# Edits to a nanobody designed against ParE

The target is the plasmid stabilization protein ParE, a member of a bacterial toxin family. Its site is largely helical, with a hydrophobic patch bordered by charged side chains and loops.

Target sequence: MLRLSRAARADLQQVYLQGLELFGSCQADDYIEGLFAKLDLLADFPRLGAARPELSADAHVIFYKSHAILYRIDDADVFVRRIRHALEDWQSDATGVGSSDERSEP

Starting nanobody (VHH) sequence: EVQLVESGGGLVQPGGSLTLSCAASGFTFSTYSFAWYRQAPGKKRELVAAIGRGGVTDYMDSVKGRFTISRDNAKNSVYLQMNSLRAEDTAVYYCARAVGGANEPLSWGQGTLVTVSS

A model of the two together, with the target as the first chain:
Amino acid sequence: MLRLSRAARADLQQVYLQGLELFGSCQADDYIEGLFAKLDLLADFPRLGAARPELSADAHVIFYKSHAILYRIDDADVFVRRIRHALEDWQSDATGVGSSDERSEP
Amino acid sequence: EVQLVESGGGLVQPGGSLTLSCAASGFTFSTYSFAWYRQAPGKKRELVAAIGRGGVTDYMDSVKGRFTISRDNAKNSVYLQMNSLRAEDTAVYYCARAVGGANEPLSWGQGTLVTVSS
Repeated sequence: MLRLSRAARADLQQVYLQGLELFGSCQADDYIEGLFAKLDLLADFPRLGAARPELSADAHVIFYKSHAILYRIDDADVFVRRIRHALEDWQSDATGVGSSDERSEP
Repeated sequence: EVQLVESGGGLVQPGGSLTLSCAASGFTFSTYSFAWYRQAPGKKRELVAAIGRGGVTDYMDSVKGRFTISRDNAKNSVYLQMNSLRAEDTAVYYCARAVGGANEPLSWGQGTLVTVSS
């Protein structure tokens, strides 16, 4: 099962809103649909992303186009922590330096 | 009964090409994701390429641009086109199926050997 942190859900909203502003709704919708398809594939094969133990003990990272998906594997579950633009300082977010919301909520 | 049967392995020179096939039976093919894994002697089994139910793909870095995974739901088959083969691609290749919520794939094939040697 794949779960999103509160921060990751907010990150998704920002991905869509920024895409909408820069490229319009058609391209923003396509981007988000592709991102969700990548997340579905990740849920089926949690070890697709690279282990990044230098960021945290159980950190994994996979990319979708220009975004990094930071996640961990809890037993059989994928827990997505952040979804950040690859050119941003997402490595600081991966170490938990910023606001941390490690729990998934409905 | 669930079966995944790989074929297409063999001996090939560096720079050569091979196409691996995985014939699936015993389940509804279109509802699962698939991957190719490989295991070289003395190494852990590693994921090479994966393909989702809707056709989205992903690859390990070392095979990007050289390998292409595909699926044909009408033939219940998964394929791995392997181009520009290198000695380090030598391994037993396994077809695997999965669905979310599992640490490991639900089922595996028996494997097909690929040897890249001059």

All structures and effects described here are computed predictions, not measurements. Numbering runs sequentially along each chain, without an antibody scheme.

Initially, binder A35, L47 and A50 cover the patch formed by target L41, F45 and L48. Binder S33, R53 and G100 make polar contacts with target D44, while binder T57 and D58 engage target K38. Each variant is made from, and compared with, the best design so far, called the baseline.

## G52T, G100R and N103S

In the presence of G52T, G100R and N103S, predicted binding appears greatly diminished. In the baseline, binder G52 in CDR2 grazes target L41, while in CDR3 the G100 backbone hydrogen-bonds to target D44 and N103 to the target D75 backbone. The variant cannot be placed reliably. Side chains replacing the glycines may crowd the interface, but no edit is isolated.

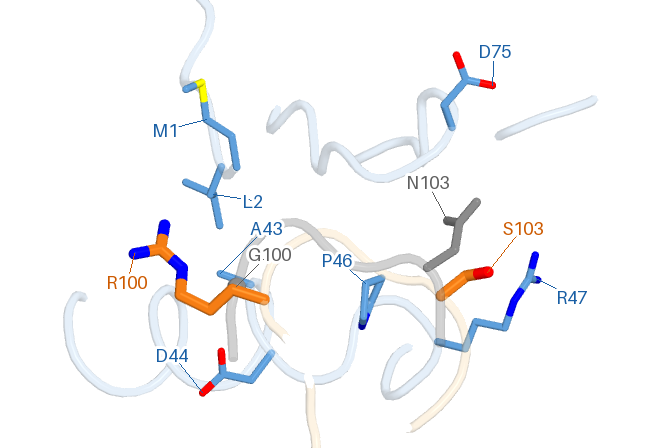
G100R and N103S near target D44, P46 and D75, with old side chains gray, new ones orange and target residues blue. Dashes in these pictures mark polar contacts in a single prediction; the text counts only contacts that most of the models share.

## G54R

Computationally, the binder carrying G54R binds favorably compared with the baseline. This CDR2 glycine has no steady contact, whereas arginine brushes target E33 and A37. A side chain may usefully extend the interface along the helix, although such light contact explains little. G54R is carried forward.

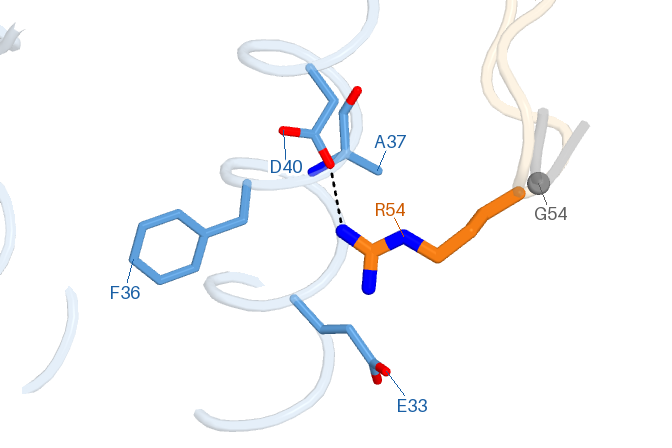
G54R beside target E33, F36, A37 and D40.

## S33Y

For S33Y, the computed verdict is strongly detrimental. Binder S33 in CDR1 hydrogen-bonds to target D44 and rests against target D44 and F45. With tyrosine, no dependable complex emerges. The ring is probably too large for this space and holds its hydroxyl too far out to replace serine's.

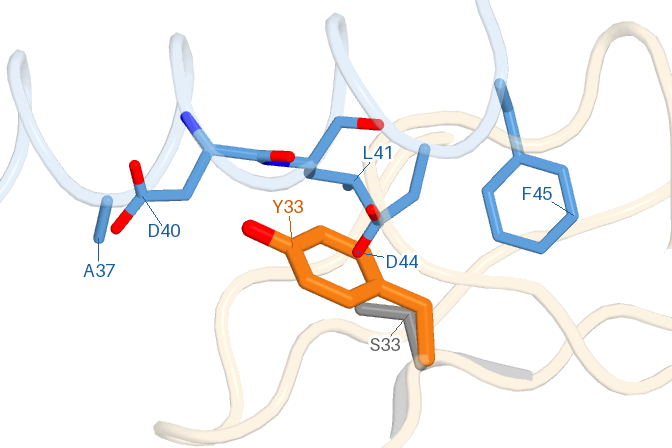
S33Y, laid onto the earlier design's pose, with target L41, D44 and F45.

## G52S

Per the model, binding after G52S moves sharply downward from the baseline. Binder G52 only skims target L41, yet serine leaves the docking uncertain. Together with the earlier threonine variant, this suggests that CDR2 needs either glycine's small size or its backbone freedom here.

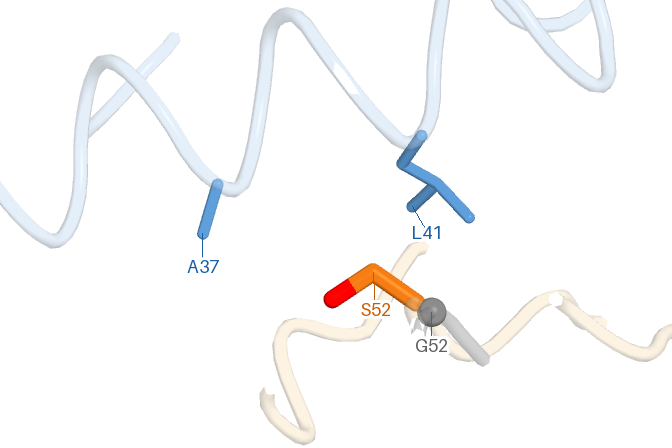
G52S beside target A37 and L41.

## T57S and N103P

Against the target, the form with T57S and N103P is predicted to perform better than the baseline. Binder position 57 in CDR2 keeps its backbone hydrogen bond to target K38, and proline, like asparagine, lies against target A76. Framework M60 gains contact with target L48, while binder S33 and L47 lose target F45 and binder V56 loses target L41. Proline may stiffen CDR3, but the contacts do not explain the gain or separate the edits. Both are carried forward.

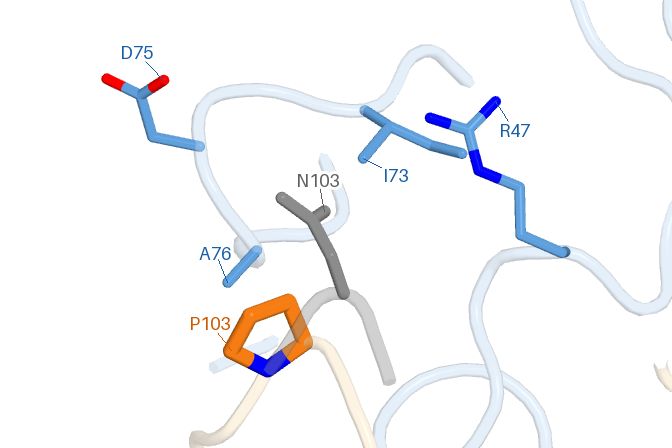
N103P near target R47, D75 and A76.

## S33V and F34A

For the variant with S33V and F34A, modelled binding deteriorates severely. No reliable arrangement is found. Valine lacks the hydroxyl that binder S33 offers target D44. Binder F34 has only marginal contact with target F45, but this position usually faces the nanobody's core, so alanine could also unsettle CDR1.

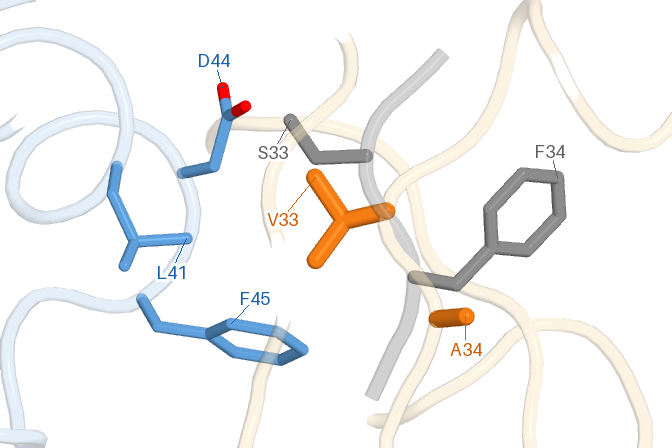
S33V and F34A with target L41, D44 and F45.

## A50L, R53I and P103N

With A50L, R53I and P103N present, predicted binding appears much diminished, and the binder docks differently. In CDR2, position 50 keeps target F45 but loses target L41 and L48. Binder R53 gives up salt bridges to target D40 and D44; isoleucine instead bonds to D44 through its backbone and contacts target P46 and A76. Binder position 103 leaves A76 for hydrogen bonds to the backbone of target R47 and G49. These new bonds apparently cannot replace the original fit.

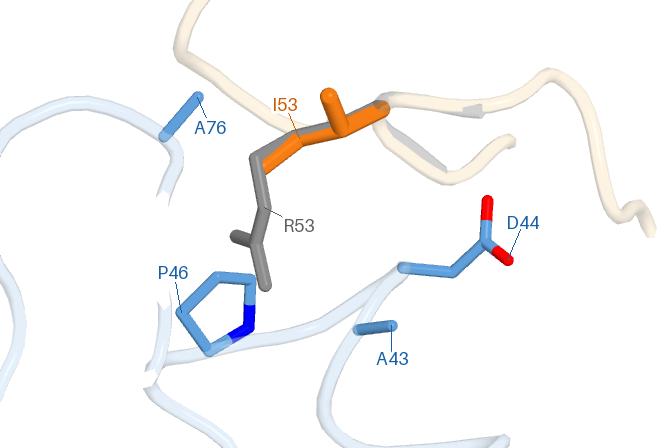
R53I, with the old binder laid onto the new pose, near target D44, P46 and A76.

## S33K

Computationally, the binder carrying S33K binds very unfavorably compared with the baseline. Lysine could in principle replace serine's hydrogen bond to target D44 with a salt bridge, but no convincing complex forms. As with tyrosine, a poor fit is the likely obstacle, despite the complementary charge.

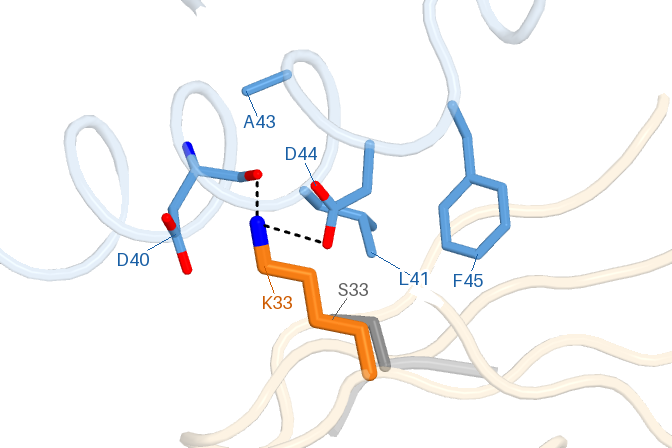
S33K near target D40, D44 and F45.

## A98S

The predicted effect of A98S is detrimental. Binder A98 in CDR3 sits against target D44 and F45; serine keeps F45 and hydrogen-bonds to the D44 backbone. Binder S33 regains target F45 and binder G101 adds a backbone bond with target A43, but binder A50 loses target L41. The cost of burying a hydroxyl may outweigh the added bonds.

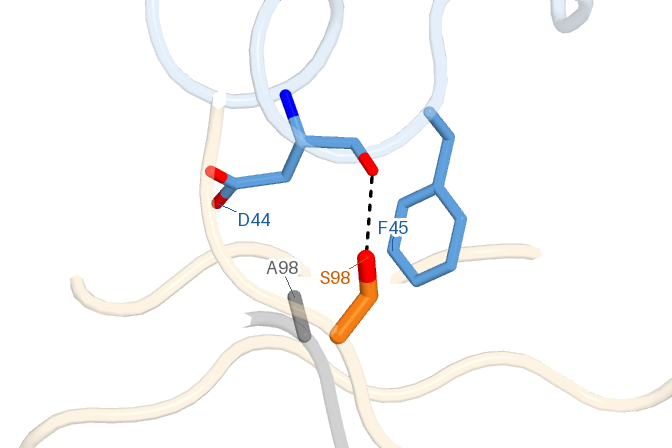
A98S beside target D44 and F45.

## T31S, P103N and E104S

Per the model, binding after T31S, P103N and E104S moves neither up nor down appreciably. Binder positions 31 in CDR1 and 104 in CDR3 lack steady target contact before and after. Position 103 loses target A76, suggesting that this contact matters little. The baseline is retained.

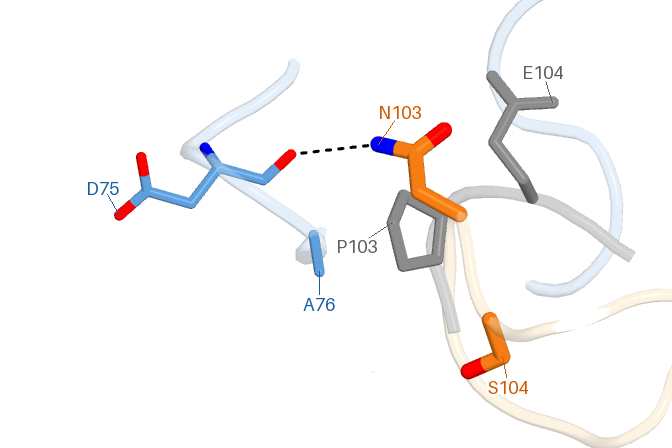
P103N and E104S near target D75 and A76.

## S33Y, F34E and A50M

The form with S33Y, F34E and A50M is predicted to perform far worse than the baseline. Its placement is unresolved, whereas baseline S33 bonds to target D44 and baseline A50 covers the hydrophobic patch. S33Y alone could account for this, although a charge at the probably buried position 34 and bulk at position 50 may contribute.

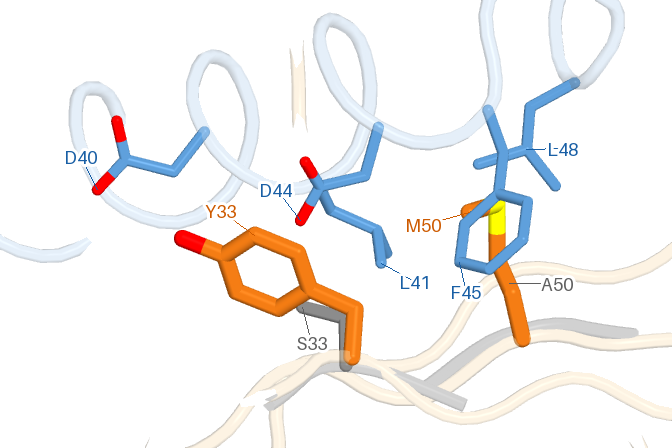
S33Y and A50M, laid onto the earlier design's pose, with target L41, D44, F45 and L48.

## A50V, V56Y and P103T

For the variant with A50V, V56Y and P103T, binding is expected to deteriorate greatly. Valine still covers the hydrophobic patch, threonine still meets target A76, and tyrosine in CDR2 adds target L41 to its A37 and K38 contacts. However, binder R53 loses its salt bridge to target D40, binder S57 its bond to target K38, and binder M60 its contact with target L48. Larger side chains may be levering their neighbors away.

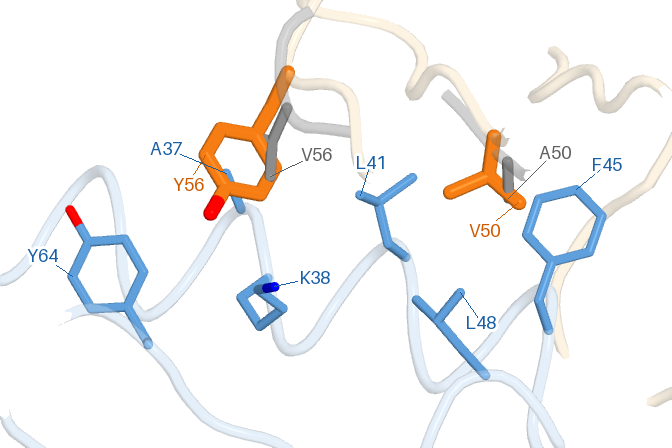
V56Y and A50V among target A37, K38, L41, F45 and L48.

## S33Y, F34Y and P105L

In the presence of S33Y, F34Y and P105L, computed binding appears drastically diminished. Baseline S33 bonds to target D44, and P105 in CDR3 leans on target F45, but the variant has no trustworthy orientation. Because S33Y is damaging by itself, little follows about the other edits.

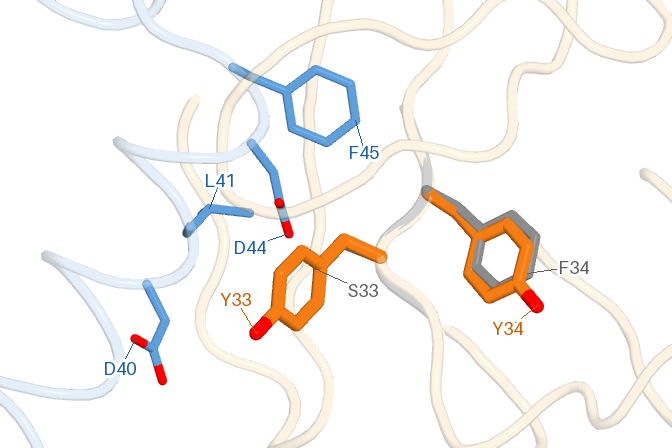
S33Y and F34Y, laid onto the earlier design's pose, near target D44 and F45.

## A50I, V56I and P105M

Computationally, the binder carrying A50I, V56I and P105M compares very unfavorably with the baseline. Binder A50 and P105 originally meet target F45, and binder V56 meets target A37 and K38. The replacements remain hydrophobic, yet no clear binding mode emerges. All are larger, which again suggests crowding.

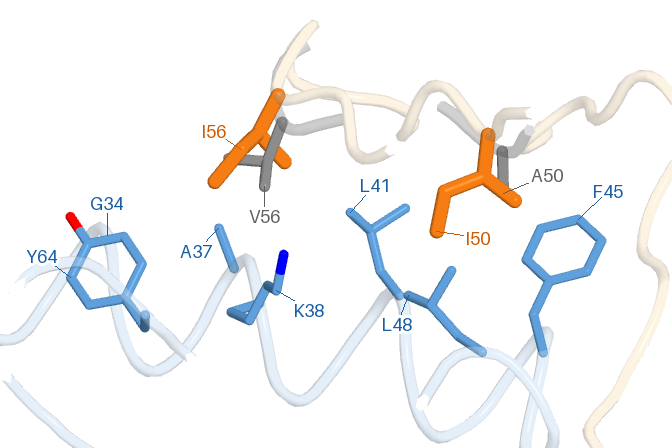
A50I and V56I among target A37, K38, L41, F45 and L48.

## A98W and P105T

For A98W with P105T, the computed verdict is strongly detrimental. Both original CDR3 residues contact target F45, and the variant cannot be docked with confidence. Although aromatic rings often pair well, a rigid indole may not fit beside target D44 and F45. Its effect is not separated from threonine's.

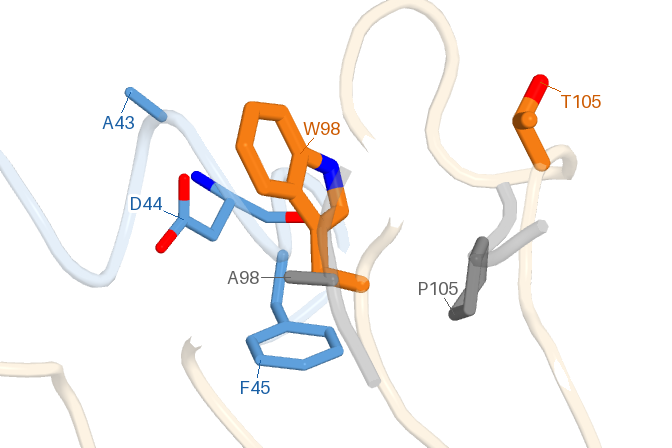
A98W and P105T near target A43, D44 and F45.

## A98K, A102Y and P105S

Per the model, binding after A98K, A102Y and P105S moves upward from the baseline. Lysine gives up alanine's contact with target F45 but lies along target D44 and hydrogen-bonds to its backbone. Tyrosine rests on target A76, which alanine only grazed. Serine leaves target F45, which binder L106 now meets. Binder P103 gains target P46, while binder A50 loses target L41. CDR3 seems to resettle as a whole, so no single edit earns the credit. All three are carried forward.

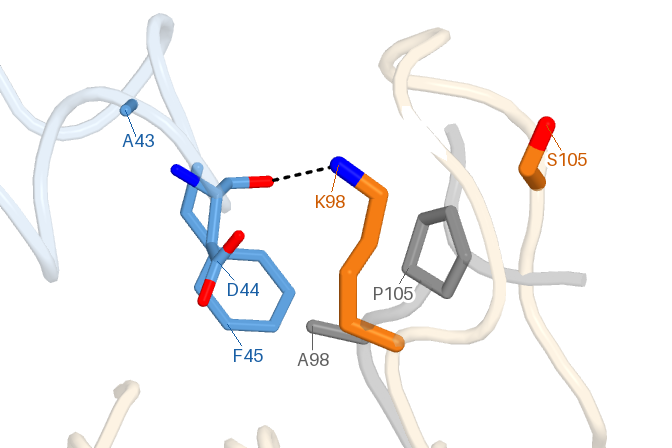
A98K and P105S near target A43, D44 and F45.

## K98F and G101L

The form with K98F and G101L is predicted to perform far worse than the baseline. Its position on the target is indeterminate. Phenylalanine cannot supply lysine's hydrogen bond to target D44 and, like tryptophan, may be too broad. Leucine could also distort CDR3, where binder G101 passes close to target M1 and A76.

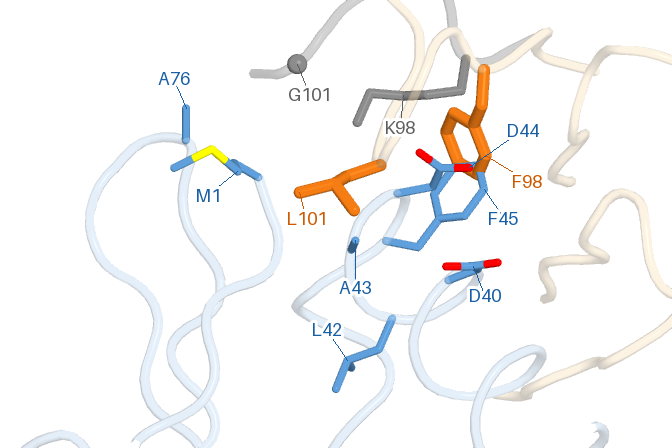
G101L and K98F, laid onto the earlier design's pose, with target M1, D44, F45 and A76.

## R54L and V56E

For the variant with R54L and V56E, predicted binding persists essentially unchanged. Leucine contacts target A37 as arginine does. Glutamate keeps valine's contacts with target A37 and K38, reaches target Y64 and forms a salt bridge with K38, while binder Y102 gains target D75. The cost of desolvating the charges may offset these additions, or the edits may cancel. The baseline is retained.

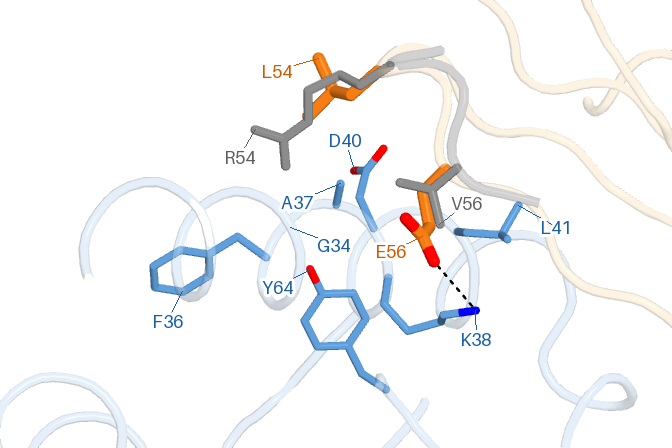
V56E and R54L near target A37, K38 and Y64.

## The design with G54R, T57S, A98K, A102Y, N103P and P105S

The best design carries these six edits. It is predicted to bind far better than the starting nanobody, with moderate confidence in its interface.

Final sequence: EVQLVESGGGLVQPGGSLTLSCAASGFTFSTYSFAWYRQAPGKKRELVAAIGRRGVSDYMDSVKGRFTISRDNAKNSVYLQMNSLRAEDTAVYYCARKVGGYPESLSWGQGTLVTVSS

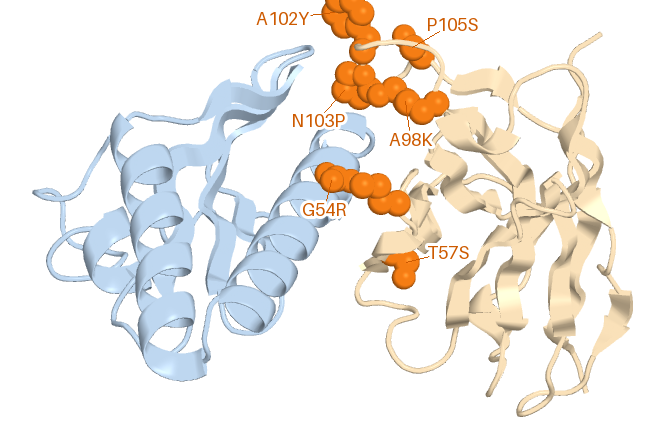
The whole final complex, with the target pale blue, the binder pale orange and side chains that differ from the start as orange spheres.

The predictions favor a binder that covers target F45 and L48 with small central residues, A35 and A50, flanked by hydrophobic L47, M60 and L106. Polar partners surround this patch: binder S33, R53 and K98 engage target D44, while binder D58 and the S57 backbone engage target K38. The edges accept larger side chains, such as arginine or leucine at binder position 54 beside target A37, and tyrosine at binder position 102 beside target A76.

The predictions most clearly favor keeping the binder's serine at 33 and glycine at 52. They also disfavor serine at 98 and, on evidence from combined edits only, aromatic rings at 98 or residues larger than alanine at 50. Added bulk at the center is best avoided, even where its charge or hydrophobicity seems to match the target.